# A minibinder for Gar1

The target is Gar1, a protein of the H/ACA RNA-protein complex, from Methanosarcinales. Its site consists of strands and adjoining loops, faced by helices 2 and 3 of an 87-residue minibinder.

Target sequence: MKTLGTVLHTSSHKNLIVRGDENKKTLLPRMNNVVFNRKMKKLGKVNDVFGPVDHPYFSVRLYQNVANEELLNLKHKHVYVK

Starting binder: MRLSEEIVKALIPVLKKFKKEFENPDVAESIQYMIDKLRKNNFTRKEVISMIKFVAYLIEEADPSLEEAVKIARKYLKKVEEVLAAN

A model of the two together, with the target as the first chain:
């Protein structure tokens, strides 16, 4: 699995906002990629890419089964794609 | 692609105001990147699309104290969208 980036926060629309790894600016976004936590649990899917093209942000549309407690624990952690 | 001087002169001060209010260093860095891109005013189509989405993100997450800056950002973002659609 590859690192997508680091979790910044949950948006006002319940998307997980992830900043891409500043040391790996060549990761091309694939829409609808499934996003995983460190334990390989599915969190949601990439639904948008924005910000600087060389160091982008990702919006991840969370699955409904991801609890708020899990989201709090994800802040500042890495998340992954295959 | 070049944006009109009106758009550039309006967006740079707004982005500077957002930069002061967003506490996250990554967001501040990205705002400065966009300010620098606006000063050069030489965009690919993909860069304009990414900037539109980034400014939309800033608008959505802005503190209510930034209401005036948000109004200006919305106005000029709409103008950027019109430029994109025309090109």
């Amino acid at each position: 699995m590859k690192t997508l980036g680091t979790v910044l926060h949950t948006s006002s629309h319940k998307n997980l906002i992830v900043r891409g790894d500043e040391n790996k600016k060549t990761l091309l976004p694939r829409m609808n990629n499934v996003v995983f936590n460190r334990k390989m649990k599915k969190l949601g899917k990439v639904n948008d890419v924005f910000g600087p093209v060389d160091h982008p942000y990702f919006s991840v549309r969370l699955y409904q089964n991801v609890a708020n407690e899990e989201l709090l624990n994800l802040k500042h952690k890495h998340v992954y794609v295959k | 692609m070049r944006l009109s001087e009106e758009i550039v002169k309006a967006l740079i001060p707004v982005l500077k105001k957002f930069k002061k209010e967003f506490e996250n260093p990554d967001v501040a860095e990205s705002i400065q990147y966009m300010i620098d891109k606006l000063r050069k005013n030489n965009f690919t189509r993909k860069e304009v699309i990414s900037m539109i989405k980034f400014v939309a993100y800033l608008i959505e997450e802005a503190d209510p104290s930034l209401e005036e800056a948000v109004k200006i950002a919305r106005k000029y973002l709409k103008k950027v969208e019109e430029v994109l659609a025309a090109n």

All structures and changes in binding here are computed, not measured. Each mutant is made from the best design so far, the incumbent, and its substitution is carried forward only if it improves on that design.

## Helix 2 against target Pro52 and Arg19

Q: Could you check whether p.Met34His makes a better binder than the incumbent?

A: No, it is predicted to be a poorer one. Binder Met34, in helix 2, lies against target Gly51 and Pro52, while the mutant cannot be placed reliably. A rigid, polar ring probably fits this loop less well than flexible, nonpolar methionine.

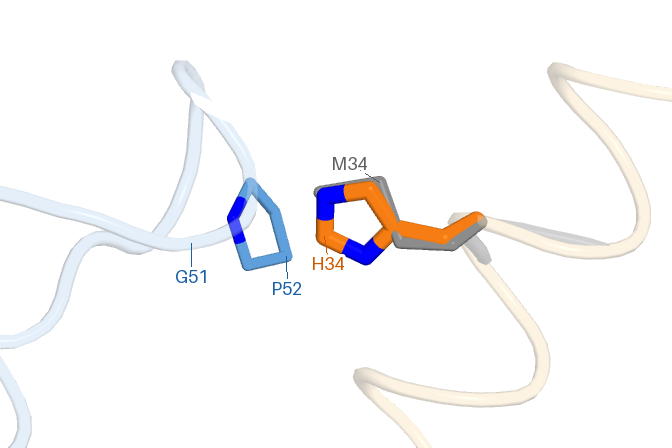
The p.Met34His mutant laid onto the earlier pose, with the old side chain gray, the new one orange, and target Gly51 and Pro52 blue. Dashes in these pictures mark polar contacts in a single prediction; the description keeps to bonds found in a majority of the models.

Q: What does p.Glu29Gly do to affinity?

A: It lowers the predicted affinity. Binder Glu29 forms a salt bridge with target Arg19, and the mutant's docking is uncertain. Glycine removes the charge and may also loosen helix 2.

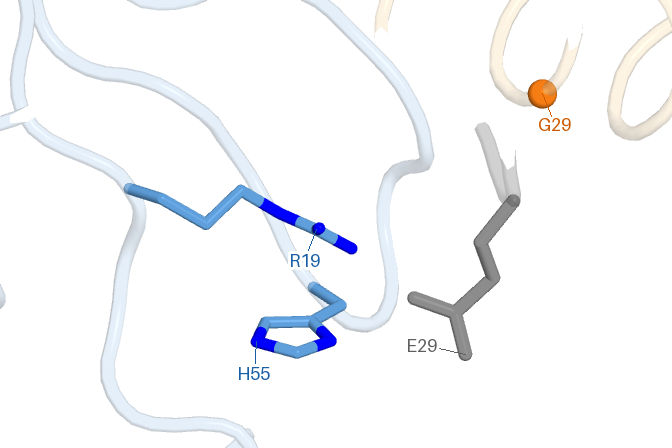
The p.Glu29Gly mutant laid onto the earlier pose, near target Arg19 and His55.

## The target stretch from Asp48 to Pro52

Q: Is p.Lys53Leu a stronger binder?

A: No, it is modelled as far weaker. Binder Lys53, in helix 3, rests against target Asp48 and Phe50 and pairs its charge with the aspartate. Leucine, which yields no dependable complex, offers hydrocarbon but cannot make that salt bridge.

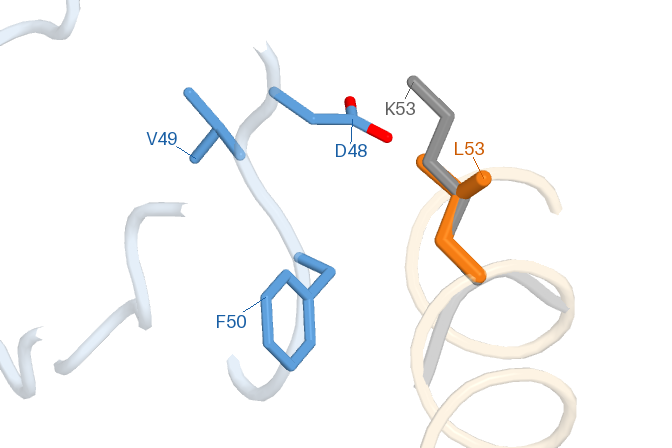
The p.Lys53Leu mutant laid onto the earlier pose, near target Asp48 and Phe50.

Q: How would you evaluate the effect of p.Tyr33Met?

A: Computed affinity decreases. Binder Tyr33, in helix 2, covers target Pro52, but methionine's contacts are unresolved. Aromatic faces sit well on proline, which a flexible chain may imitate only partly.

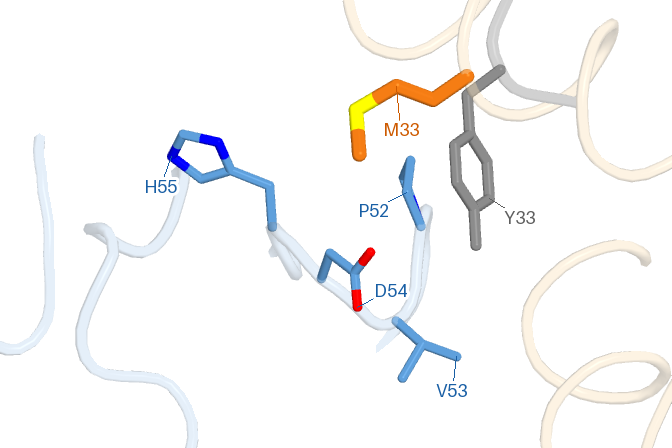
Substitution p.Tyr33Met beside target Pro52 through His55.

Q: True or false: with p.Tyr33Lys, the binder falls short of the incumbent?

A: True, it is predicted to bind much less well. The ring over target Pro52 is again removed, and no clear binding mode emerges. Charged lysine probably suits this nonpolar contact even less than methionine does.

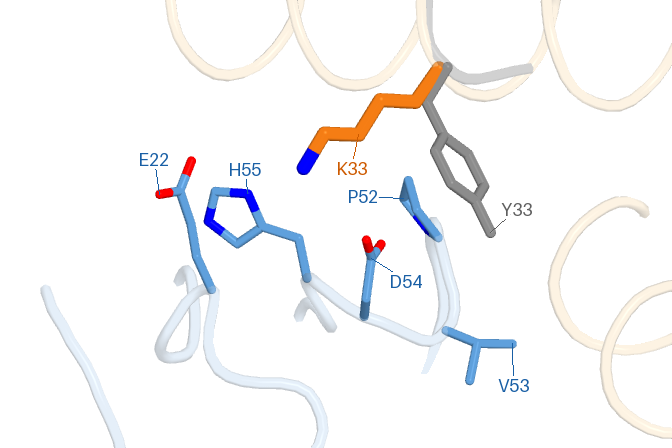
Substitution p.Tyr33Lys with target Glu22 and Pro52 through His55.

## The target's histidines and aromatic patch

Q: Should we expect p.Glu60Lys to improve the binder?

A: No, expect a steep decline. Binder Glu60, in helix 3, leans on target His13, whereas the mutant has no settled placement. An acid may suit that histidine better than a positive charge, though this contact alone does not explain so large a loss.

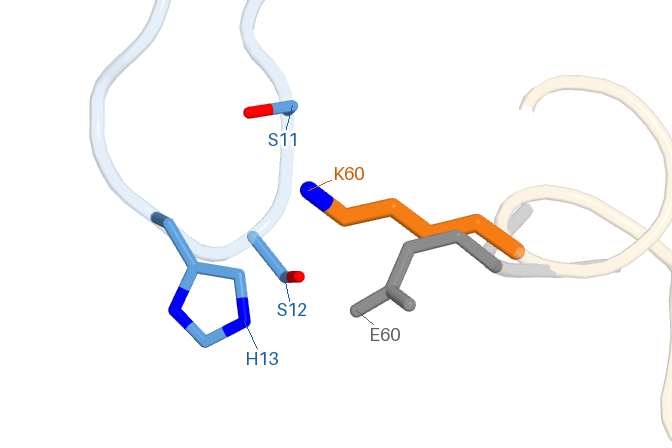
Substitution p.Glu60Lys beside target Ser11, Ser12 and His13.

Q: Is the p.Ser30Leu version a better binder than the incumbent?

A: No, it is predicted to be much poorer. Binder Ser30, in helix 2, nestles against target Pro52 and Tyr57 and hydrogen-bonds to that tyrosine. Leucine leaves the complex in doubt, plausibly because it lacks the hydroxyl and crowds a small space.

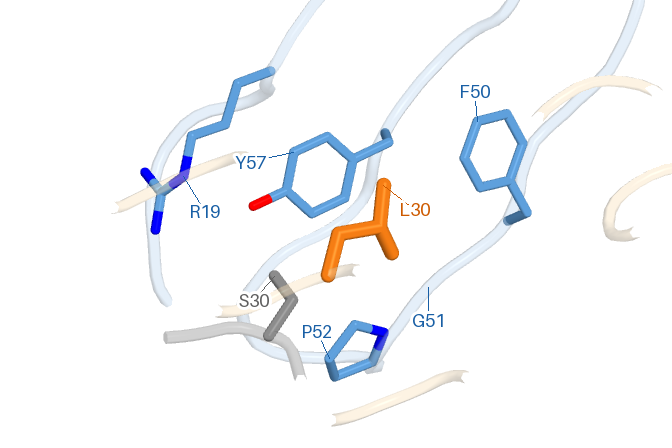
Substitution p.Ser30Leu near target Pro52 and Tyr57.

Q: What does p.Tyr57Phe do to affinity?

A: It sharply lowers the modelled affinity. The binder's own Tyr57, in helix 3, touches target His9, Ile17 and Phe50 and hydrogen-bonds to His9. Removing just the hydroxyl leaves no trustworthy arrangement, suggesting that this bond matters greatly.

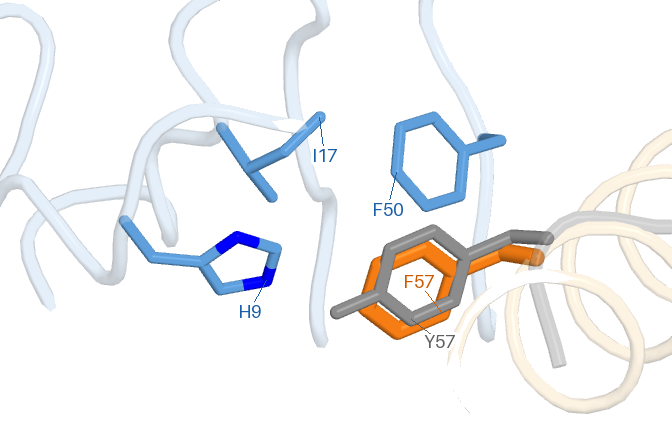
Substitution p.Tyr57Phe among target His9, Ile17 and Phe50.

Q: Is the p.Lys53Glu mutant a stronger binder?

A: No, its computed binding is far weaker. The lysine's salt bridge to target Asp48 becomes impossible, and the mutant docks unconvincingly. The two acids would probably repel each other.

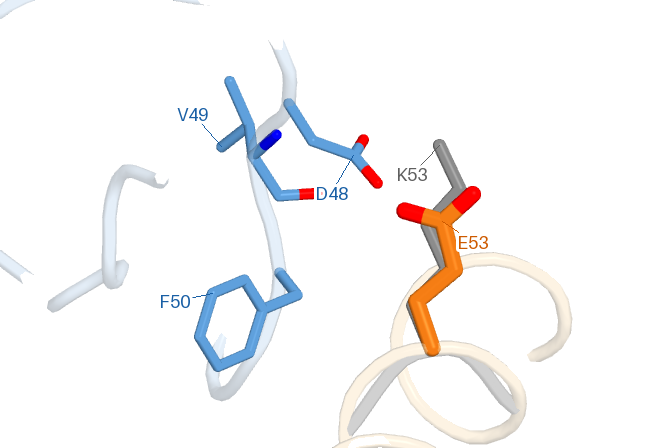
The p.Lys53Glu mutant laid onto the earlier pose, near target Asp48 and Phe50.

Q: What is your evaluation of p.Phe54Ser?

A: Predicted affinity decreases greatly. Binder Phe54, in helix 3, presses against target Phe50, Gly51 and Tyr57. Serine gives no reliable fit and is probably too small and polar to cover this aromatic patch.

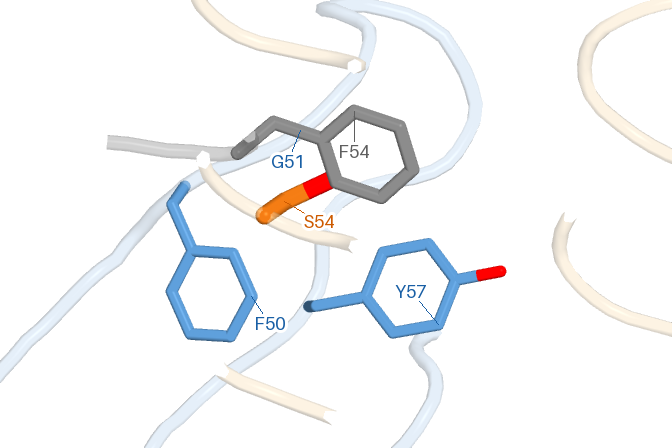
Substitution p.Phe54Ser facing target Phe50, Gly51 and Tyr57.

Q: True or false: p.Lys53Tyr no longer binds as well as the incumbent?

A: True, by a wide predicted margin. Tyrosine could in principle meet target Phe50, as lysine does, but its position remains undetermined. Like leucine and glutamate, it lacks a positive charge for target Asp48, the likely common cause.

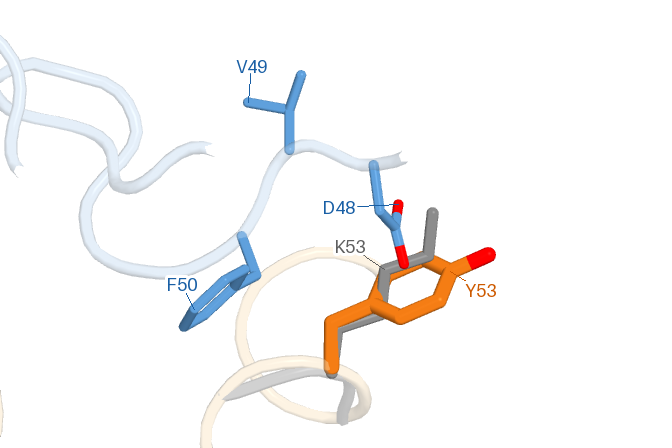
The p.Lys53Tyr mutant laid onto the earlier pose, near target Asp48 and Phe50.

Q: If we introduce p.Ser30Tyr, should the binder improve?

A: No, expect a large decline. Tyrosine keeps a hydroxyl but carries it far beyond where serine's bonds to target Tyr57, and no credible complex results. Together with leucine, it suggests there is little room here.

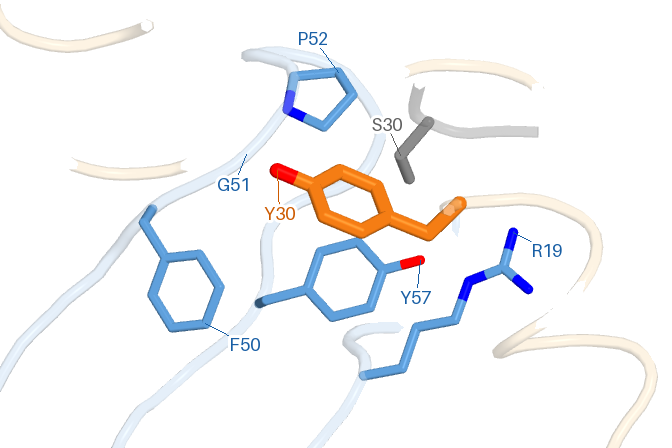
Substitution p.Ser30Tyr near target Pro52 and Tyr57.

## Around the start of helix 2

Q: Would you judge p.Asp26Tyr a better binder than the incumbent?

A: No, it is computed to be far poorer. Binder Asp26 makes a salt bridge with target Arg19, and its backbone hydrogen-bonds to target Arg19 and Tyr57. The mutant's orientation is unclear, but lost charge and added bulk could both disrupt this network.

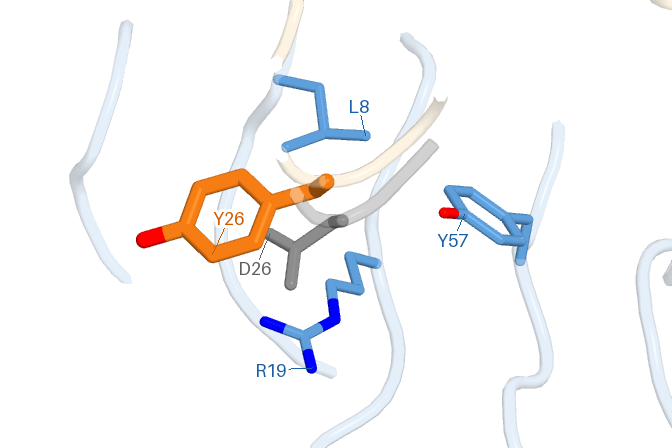
Substitution p.Asp26Tyr beside target Leu8, Arg19 and Tyr57.

Q: What does p.Asn24Leu do to affinity?

A: It raises the predicted affinity, and this mutant becomes the incumbent. Binder Asn24, in the loop before helix 2, only grazes target Leu8, whereas leucine settles against target His9. The nonpolar side chain probably buries more surface there.

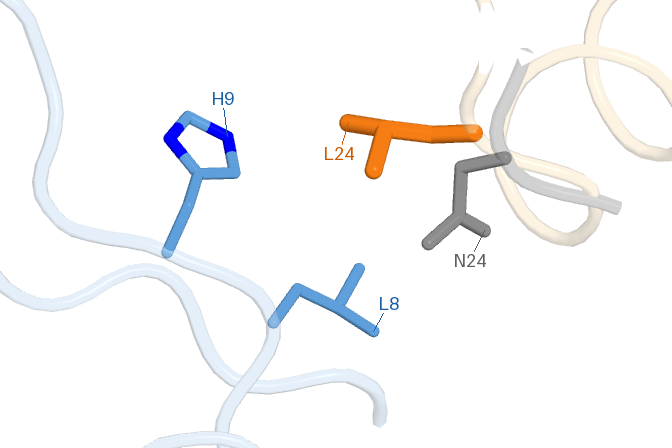
Substitution p.Asn24Leu beside target Leu8 and His9.

## Helix 3 and the loop before helix 2

Q: Does adding p.Ser50Gly give a stronger binder?

A: Yes, it is predicted to be stronger, and the substitution joins p.Asn24Leu. Binder Ser50, in helix 3, merely brushes target Gly51 and Val53, while glycine forms a backbone-to-backbone hydrogen bond with target Gly51. Removing the side chain probably lets the main chains approach, outweighing the accompanying loss of packing between binder Val27 and target Tyr57.

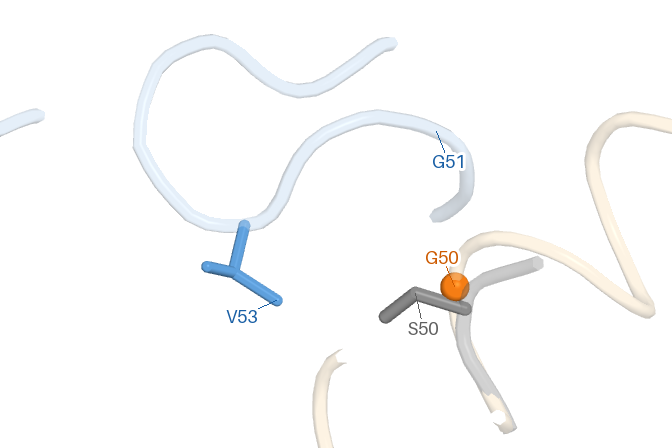
Substitution p.Ser50Gly beside target Gly51 and Val53.

Q: How would you assess the effect of p.Tyr57Ile?

A: Modelled affinity decreases steeply. Isoleucine has neither the hydroxyl that bonds to target His9 nor the ring that reaches target Ile17 and Phe50, and its contacts cannot be assigned. As with phenylalanine, hydrophobicity alone seems insufficient.

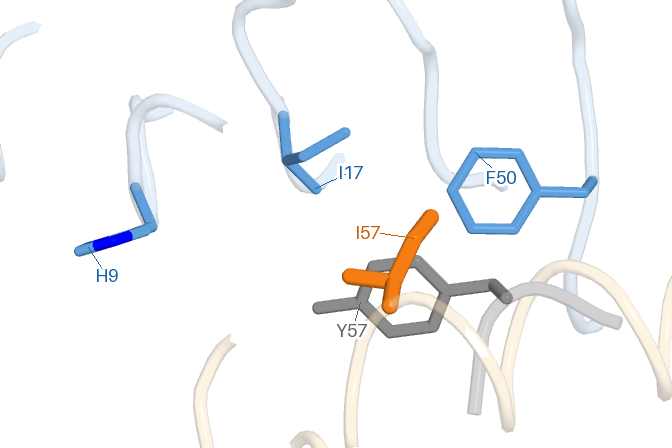
Substitution p.Tyr57Ile among target His9, Ile17 and Phe50.

Q: True or false: with p.Phe22Ala, the binder falls behind the incumbent?

A: False, it is predicted to bind better, and the substitution is kept. Neither phenylalanine nor alanine at this binder loop position touches the target consistently, so contacts do not explain the gain. An indirect effect on loop shape is possible.

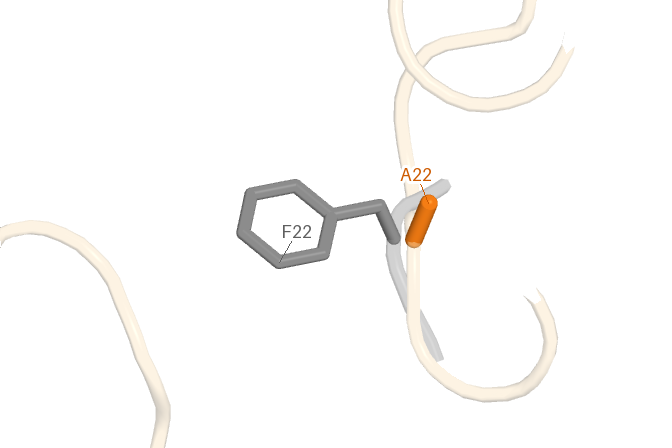
Substitution p.Phe22Ala, with no target residue close enough to draw.

## The whole interface

The best design is p.Phe22Ala + p.Asn24Leu + p.Ser50Gly. It is predicted to bind far better than the start, with a confidently modelled interface.

Final binder: MRLSEEIVKALIPVLKKFKKEAELPDVAESIQYMIDKLRKNNFTRKEVIGMIKFVAYLIEEADPSLEEAVKIARKYLKKVEEVLAAN

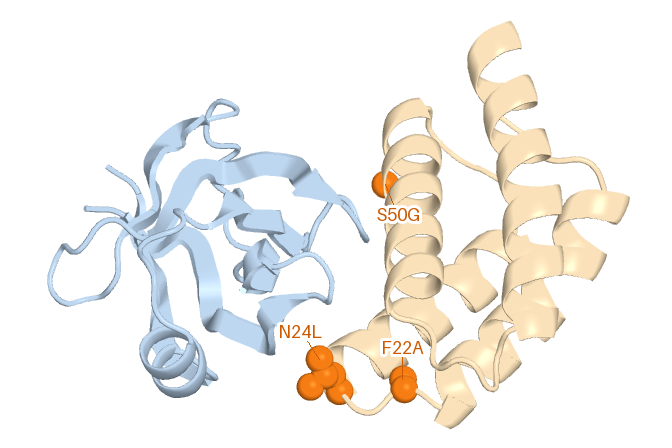
The final complex, with the target pale blue, the binder pale orange and side chains that differ from the start as orange spheres.

The predictions favor a broad packing surface: binder Tyr33 and Met34 on target Pro52, binder Phe54 on the aromatic patch, and binder Tyr57 with its hydroxyl on target His9. They also favor complementary charges, with binder Lys53 facing target Asp48 and binder Asp26 facing target Arg19. Binder Glu60 is preferred to lysine and Glu29 to glycine, although the Glu29 salt bridge is not among the final contacts.

Small residues are favored where the binder appears to approach closely, serine at 30 and glycine at 50, while its loop does better with leucine at 24 and alanine at 22. The predictions argue against crowding binder position 30, removing or reversing the paired charges, and stripping the contacting aromatics of their rings or binder Tyr57 of its hydroxyl.